# Substitutions in a minibinder against bacterial methionine aminopeptidase

The target was a bacterial methionine aminopeptidase.

Target sequence: MNDRIVLKAPWELSLLRRSNRLVAETLAALAQRVRPGVITLELDRFAEAYLLAHGAKPAFKGYRNYPFTLCTSINEQVVHGLPSDRKLEEGDILSLDMGAIVEGYYGDSAITVPVGRISAEAERLLRVTRECLDRAIAAARNGACLADISSAVQAHAEANGFSIVRVFVGHGIGKELHEAPQIPNFVDPGRGRGPMLKPGMVLAIEPMVNAGGPEVRVLPDQWTAVTADGSLSAHFEHTVAITENGTEVLTALEGAPA

Starting binder sequence: GISPFAGLFKYIKSEEDDKIFLYVKEAFSGTGKMPSDEQYDELIEVLKERLKFSGNNSREARLEFFKKLVKVLFGDDVDAEELFEEYEKEQQ

Modelled complex:
């Protein structure tokens, strides 16, 4: 059961489009609110209120006892950063990750945004990480293998002198936040190519790229994962549906007014 | 998204056990399989048991902890002692 990949019917895809679009809209609204002096708990409150006002439930709140709607991961924090009274400072990079539930179907996406002006090196990290996601989506086609997604992420990050976070992975999504398959951002030579991609698969592809080494550790708050060497980390995620002739990015806002 | 292994780190109180857990988790993530709710609950029990003896950092205690994690996530599909030896090489 836990390794079976669920292919979504057209009516299920319609609900997944709604949940994922709402996540994308919420993240876009959050990005406009990110500036020096903002407290990350204020962003969490905004995200929750936005979801509730649009008939959705926060997907992360209560999941494995996570207490917030939003993960707010600053600078060396890779993922699972806790909203708090932390004030954003000019030069920070902030990863925003959230999910939504609409009529029992899950959406999931993440972006990393600058806080004011950031260094040239931070700008490069954000650009390269976003490009890793773009390349992974381009590889995510009917008839490709899971490893094609993973290698597209890894190859681009490493060619640019960055490293891939190995301990956190992308995943299938649908009526559950986490469905098969797990989607590593790297290829292990000792493993097979993974399952073939088929129409109806819905996948959360989420590169996590470190400016330094790939190692992470978890902070004493028992949630926040940080780079072990203190280097910057960036996170971008899209949820996509595999179609007969291509790939639909469910968390993109293209072609529709915001 | 948020990790399906989220919430387990409250049961890990040493840097060495954290490294071991993350290493085994990374190996499991490479399989592409999602952990079941039963595996998650079994991991909690393994981690709680390790906590009772967390002051014992002998190689034997670390190997025993490592083996239990491997058994939960991989069953008999992986040779835990071989994987532990690979882990040790990477630490030295």
């Amino acid at each position: 059961m836990n390794d079976r990949i669920v292919l979504k019917a057209p009516w299920e895809l319609s609900l997944l489009r709604r949940s994922n679009r709402l996540v994308a809209e919420t993240l876009a609204a959050l990005a406009q609110r990110v500036r020096p002096g903002v407290i990350t708990l204020e962003l969490d409150r905004f995200a929750e209120a936005y979801l509730l006002a649009h008939g959705a439930k926060p997907a992360f709140k209560g999941y494995r006892n996570y207490p917030f709607t939003l993960c707010t991961s600053i600078n060396e924090q890779v993922v699972h950063g806790l909203p708090s009274d932390r004030k954003l400072e000019e030069g920070d990079i902030l990863s925003l990750d959230m999910g939504a539930i609409v009529e029992g179907y899950y959406g999931d996406s993440a972006i990393t945004v600058p806080v004011g002006r950031i260094s040239a090196e931070a700008e490069r990290l954000l650009r390269v990480t976003r490009e890793c996601l773009d390349r992974a989506i381009a590889a995510a086609r009917n008839g490709a293998c899971l490893a094609d997604i993973s290698s597209a992420v890894q190859a681009h990050a490493e060619a640019n002198g960055f490293s891939i976070v190995r301990v956190f992975v992308g995943h299938g999504i649908g009526k559950e936040l986490h469905e098969a398959p797990q989607i590593p951002n790297f290829v292990d030579p000792g493993r097979g190519r993974g399952p073939m991609l088929k129409p109806g698969m819905v996948l959360a592809i989420e590169p996590m790229v470190n400016a330094g080494g790939p190692e992470v550790r978890v902070l004493p708050d028992q949630w926040t994962a940080v780079t072990a060497d203190g280097s910057l980390s960036a996170h971008f995620e899209h949820t996509v549906a595999i179609t007969e002739n291509g790939t639909e990015v469910l968390t993109a806002l293209e072609g529709a007014p915001a | 998204g948020i990790s399906p292994f989220a919430g387990l780190f409250k049961y890990i109180k040493s840097e060495e056990d954290d490294k071991i857990f993350l290493y085994v988790k990374e190996a499991f993530s490479g399989t592409g399989k999602m952990p079941s709710d039963e595996q998650y609950d079994e991991l909690i029990e393994v981690l709680k048991e390790r906590l009772k003896f967390s002051g014992n950092n002998s190689r034997e205690a670390r190997l025993e902890f490592f083996k239990k994690l491997v058994k939960v996530l991989f069953g008999d599909d992986v040779d835990a002692e071989e994987l532990f030896e690979e882990y040790e090489k990477e630490q030295q």

All structures and binding effects described here were computed, and none was measured.

## The N-terminal loop and the helix contacts

The first candidate, I2L, was predicted to be neutral, so the starting binder remained the working design. Like isoleucine, leucine nestled among target F60, Y63, Y66 and H80, and its backbone kept the hydrogen bond to H178. This aromatic pocket apparently accepted either branching pattern in a hydrophobic side chain of that size.

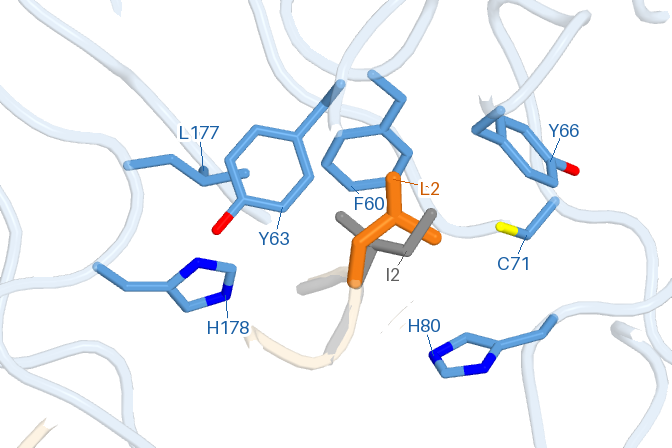
I2L among target F60, Y63, Y66 and H80, with the old side chain in gray, the new one in orange and target residues in blue. The close-ups each come from a single predicted structure, whose polar contacts are dashed; the discussion ignores those that don't recur across predictions.

S29N+Y40Q left the modelled interaction about as strong as before and was not kept. In helix 1 of the binder, position 29 exchanged a hydrogen bond to target Q182 for bonds to the backbone of R166 and V167, plus contact with V169. In helix 2, glutamine hydrogen-bonded to target R64 where tyrosine had lain against it, and binder D37 lost its salt bridge to that arginine. The gains and losses may have cancelled.

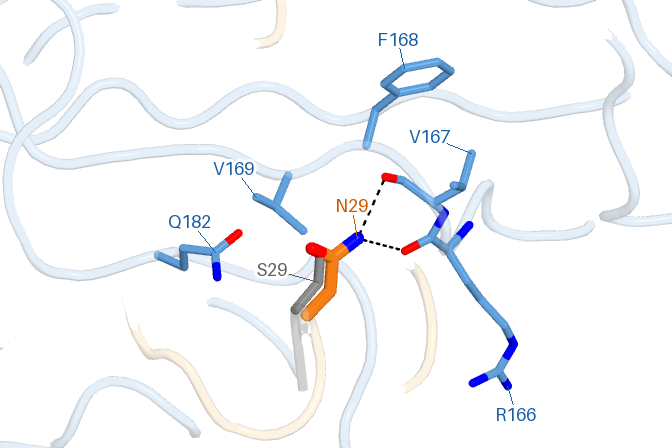
S29N beside target R166, V167, V169 and Q182.

G1M was predicted to weaken binding and was dropped. The backbone of the binder's first glycine had hydrogen-bonded to an acidic cluster on the target: D97, D108, E206 and E237. Methionine kept only the D97 bond from this set, added one to H80 and rested against E206. A free N-terminal amine suits such a cluster, and adding a side chain probably disturbed its seating.

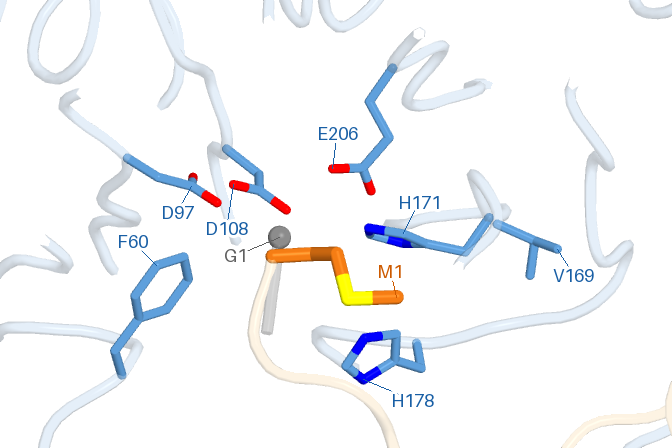
G1M with target D97, D108, H171 and E206.

With Y40G, the modelled interaction became much weaker, and the working design stayed as it was. Tyrosine had leaned on target R64, but the glycine variant could not be placed reliably, so its contacts were unknown. Glycine both removes the ring and tends to destabilize helices, which could explain why it fared worse than the candidate carrying Q40.

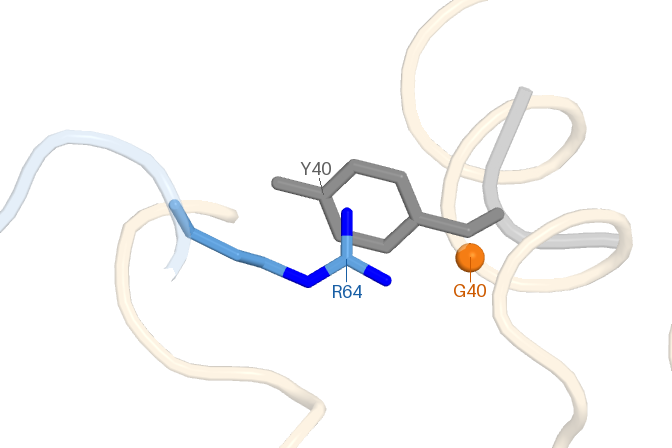
Y40G and target R64.

K10T+L22I was predicted to be deleterious and was set aside. Binder K10 had sat against target Q222, and binder L22 against target V167, whereas their replacements only grazed these partners. The salt bridge from binder E26 to target R166 also disappeared. Both new side chains branch close to the backbone and may have fitted less well, though their effects were not separated.

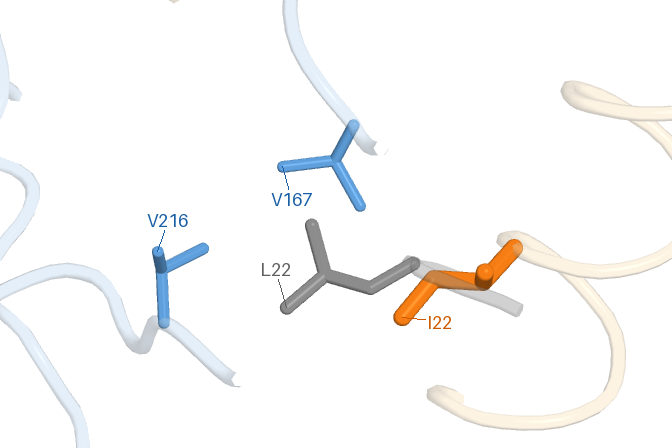
L22I near target V167 and V216.

## The loops facing target W223 and Q182

A6F+G32S was predicted to strengthen binding greatly and became the working design. Binder A6 had touched only target W223, while phenylalanine also reached Y63, R64, Y66 and H80, a largely aromatic setting suited to a ring. In the loop between the helices, S32 preserved glycine's backbone-to-backbone hydrogen bond with target Q182 and added contact with P195. Nearby contacts rearranged too, with binder I2 trading target Y66 for L177. Either substitution could have supplied the gain.

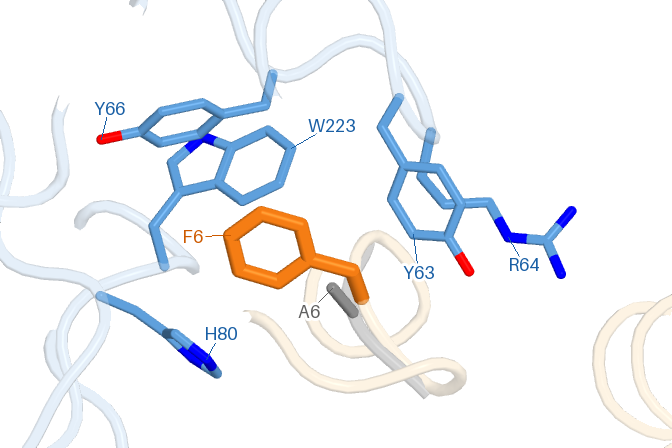
A6F among target Y63, R64, Y66, H80 and W223.

G7R was expected to hurt badly and was discarded. This binder glycine had only brushed target R64 and W223, and with arginine no dependable bound arrangement emerged. The loop may have needed glycine's flexibility or small size, or the added charge may have been repelled by R64, but the contacts could not settle this.

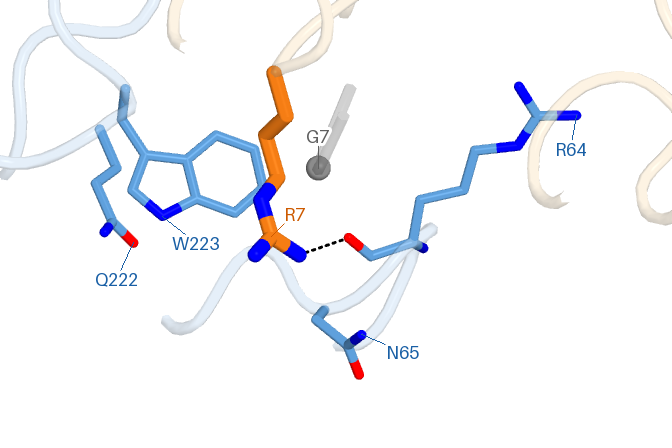
G7R with target R64, N65, Q222 and W223.

## Helix 1 and the target surface from R166 to R191

For K10L+E26T, predicted binding fell sharply, and neither substitution was retained. Leucine still touched target Q222, but the backbone hydrogen bond that binder K10 made there in the working design was gone. Threonine stayed against target R166 while giving up glutamate's salt bridge and its contact with V167. Being short and a poor helix former, threonine plausibly served this site badly, although K10L may have contributed.

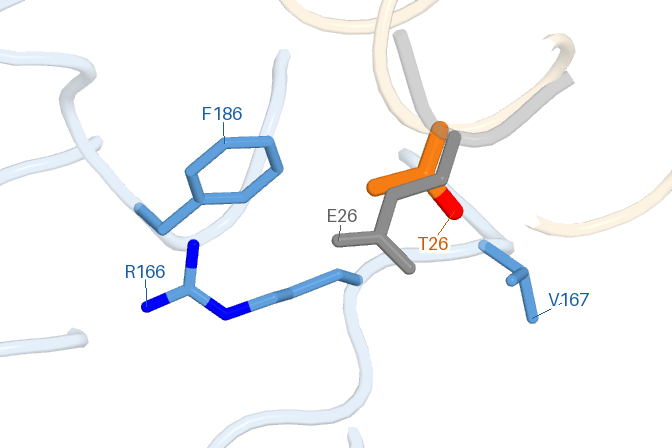
E26T facing target R166, V167 and F186.

E26W+Y40W was predicted to be strongly deleterious and was rejected. Binder W26 extended the packing from target R166 and V167 to F186 but could form no salt bridge, and W40 simply took over tyrosine's contact with target R64. Binder I2 also lost target H80 and L177 while regaining Y66. The bulky rings may have strained the overall fit, so touching more of the target was no guarantee of improvement.

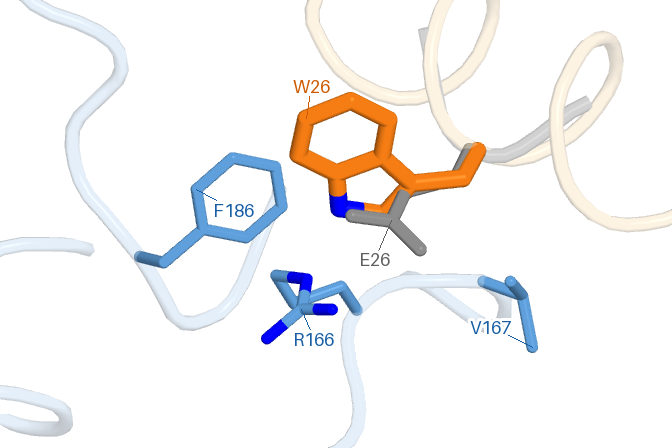
E26W alongside target R166, V167 and F186.

L22F+G30D made the modelled interaction much weaker and was not carried forward. Binder L22 had been in marginal contact with target V167, V216 and R217, and phenylalanine found no stable partner. The binder shifted on the target, so that position 30, formerly at the edge of target P184, F186 and R191, made a backbone hydrogen bond to Q182 instead. Either substitution might have driven that movement.

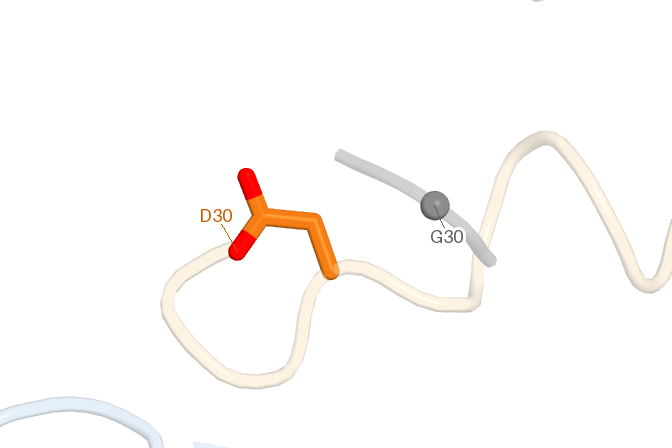
G30D, with the previous binder superimposed on the new pose and no target residue near enough to draw.

P4H+G30D was predicted to weaken binding, leaving the working design unchanged. Histidine kept proline's contact with target H178. This time binder D30 lay against target F186, D188 and R191, forming a salt bridge and a backbone hydrogen bond with R191. Its negative charge also sat close to D188, which may have offset that attraction. Losing proline's rigidity in the binder's loop was another possible cost.

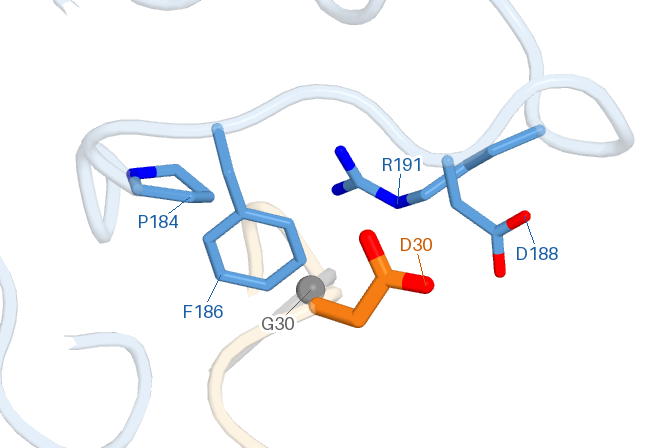
G30D beside target P184, F186, D188 and R191.

G30L alone was predicted to be beneficial and joined the working design. Where glycine had hardly reached the surface, leucine settled against target F186, D188 and R191. Binder L22 also regained target V167, although binder F28 lost its backbone hydrogen bond to target Q182. Leucine probably helped by covering the F186 ring without bringing a like charge near D188, as aspartate had, and it also favors a helix more than glycine does.

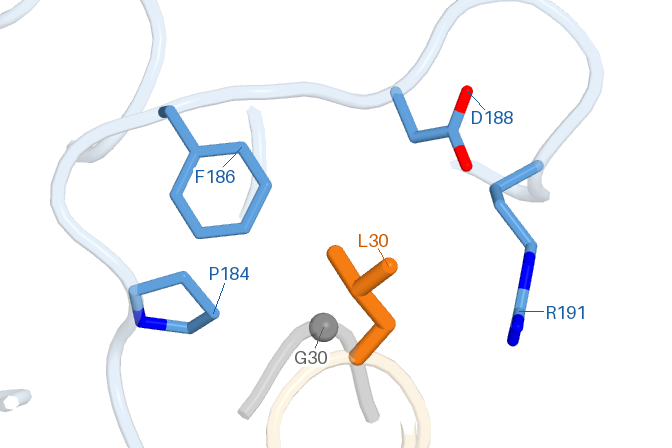
G30L beside target P184, F186, D188 and R191.

## The contacts around target V218

The modelled interaction got weaker with F9S+F28Y, and the pair was dropped. Binder F9 had rested on target V218 and Q222, while serine still touched V218 and hydrogen-bonded to the Q222 backbone. Position 28 only skimmed target Q182 with either ring, and binder K25 lost its hydrogen bond to the target V167 backbone. Removing the broad hydrophobic surface of F9 seemed the likelier cause, but it was not tested alone.

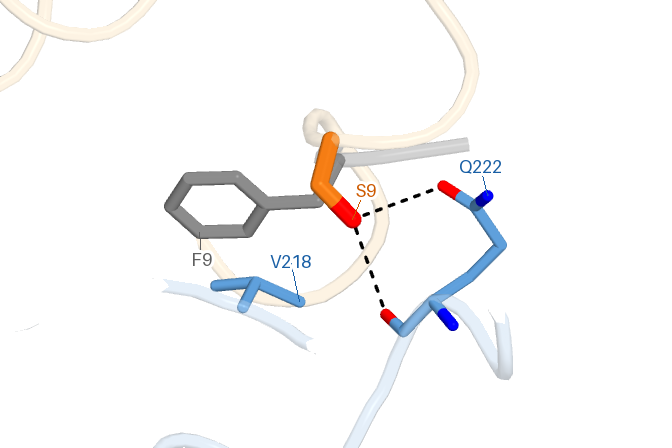
F9S next to target V218 and Q222.

D18Q+E26Q was expected to help, and both substitutions entered the working design. Binder D18 had lacked a consistent partner, whereas the longer glutamine reached target V218 and hydrogen-bonded to its backbone. Binder Q26 gave up the salt bridge with target R166, yet kept contact with R166 and F186 and added V167. The salt bridge therefore looked dispensable in this setting, suggesting that any cost of threonine or tryptophan here involved shape as well as charge. Which glutamine produced the gain remained open.

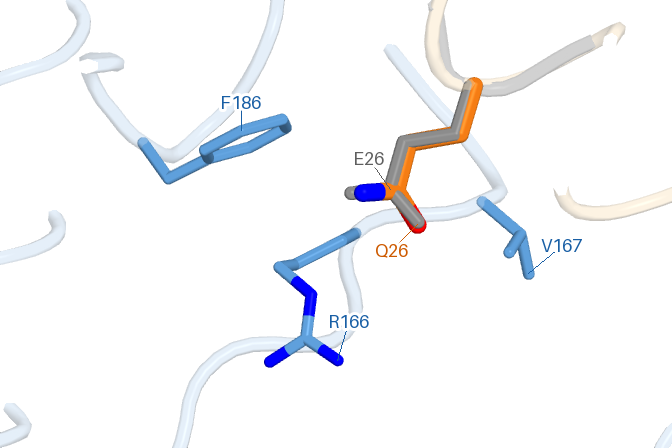
E26Q with target R166, V167 and F186.

## The interhelical and N-terminal loops

K33R made no appreciable difference to predicted binding and was not adopted. Arginine reproduced lysine's contact with target D3 and its backbone hydrogen bond to Q182, as might be expected of another long, positive side chain. Binder L30 lost contact with target P184 and a backbone hydrogen bond to R191, at no evident cost.

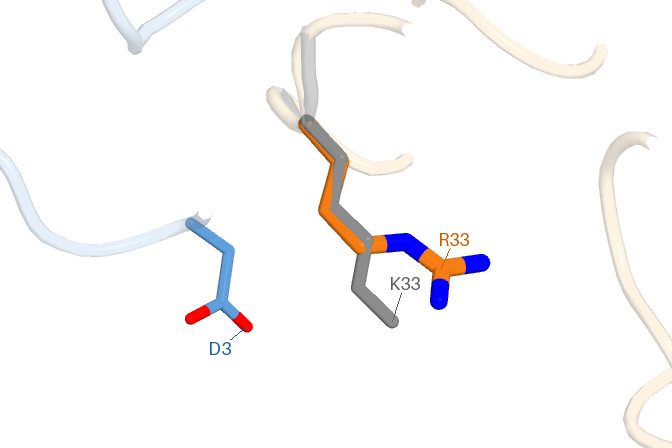
K33R next to target D3.

I2L+F6A was predicted to be neutral, so the working design kept I2 and F6. Leucine again occupied the aromatic pocket, touching target Y66 in place of L177. Alanine retained target R64 and W223 but lost Y63, Y66 and H80. Since I2L alone had also been neutral, the F6 ring seemed to matter less than its contacts implied. G32S may have supplied much of the earlier gain, or later substitutions may have compensated for the ring.

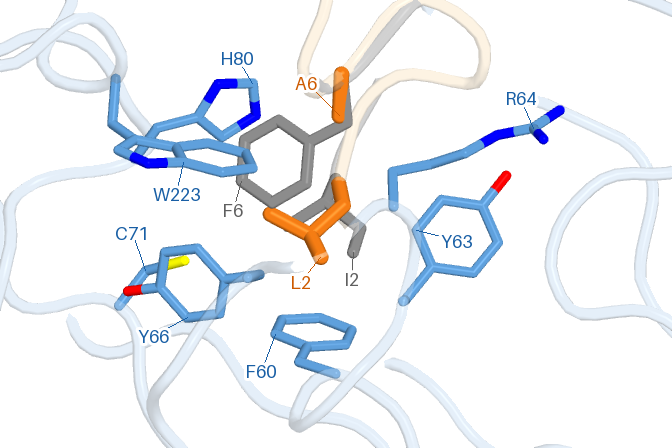
I2L+F6A among target F60, Y63, R64, Y66, H80 and W223.

With K10Q, the modelled interaction was essentially unchanged, and lysine stayed. Glutamine lay against target Q222 just as lysine had. A long polar side chain apparently sufficed at this binder position, even without a positive charge.

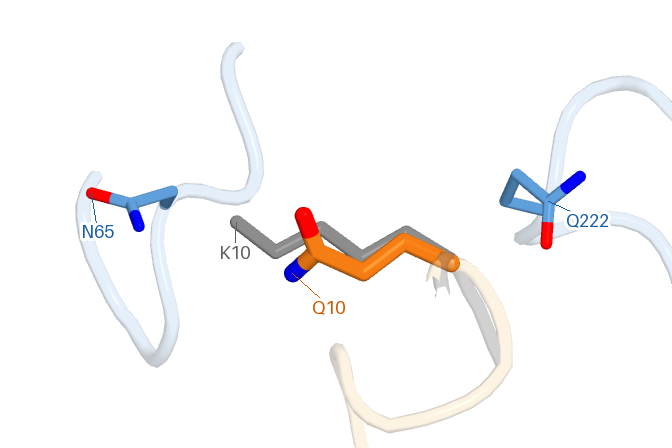
K10Q near target N65 and Q222.

## The whole interface

The best design carried A6F+D18Q+E26Q+G30L+G32S. It was predicted to bind much more strongly than the starting binder, and its interface was modelled with confidence.

Final binder sequence: GISPFFGLFKYIKSEEDQKIFLYVKQAFSLTSKMPSDEQYDELIEVLKERLKFSGNNSREARLEFFKKLVKVLFGDDVDAEELFEEYEKEQQ

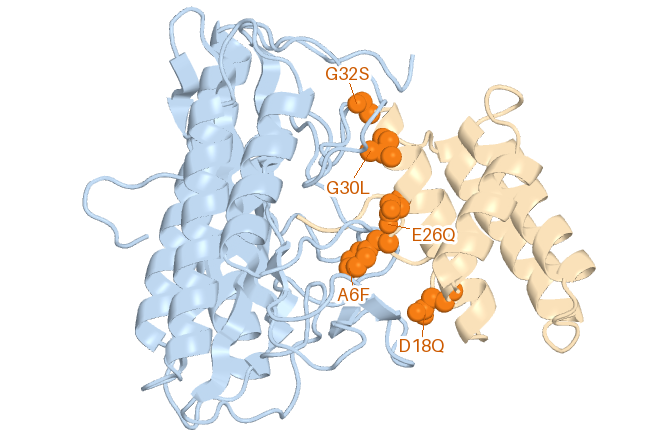
The final complex, with the target in pale blue, the binder in pale orange and side chains that differ from the start as orange spheres.

The predictions favored a binder with G1 seated in the target's acidic cluster and isoleucine or leucine at position 2 in the aromatic pocket. Further along that loop, they favored keeping G7 and probably P4 and F9. Position 10 accepted lysine or glutamine, and position 6 accepted phenylalanine or, alongside L2, alanine.

On helix 1, the clearest preference was for leucine at position 30, against target F186. Glutamines at 18 and 26 were favored as a pair, reaching target V218 and the R166 patch, with binder L22 and K25 retained against target V167. Beyond that helix, the best design held target Q182 through the backbones of S32 and a long basic residue at 33, and met target R64 with D37 and Y40.

The models argued directly against methionine at binder position 1, arginine at 7 and glycine at 40. With less certainty, because these came in pairs, they also disfavored serine at 9, threonine or leucine at 10, isoleucine or phenylalanine at 22, threonine or tryptophan at 26, tryptophan at 40, and a negative charge at 30 beside target D188.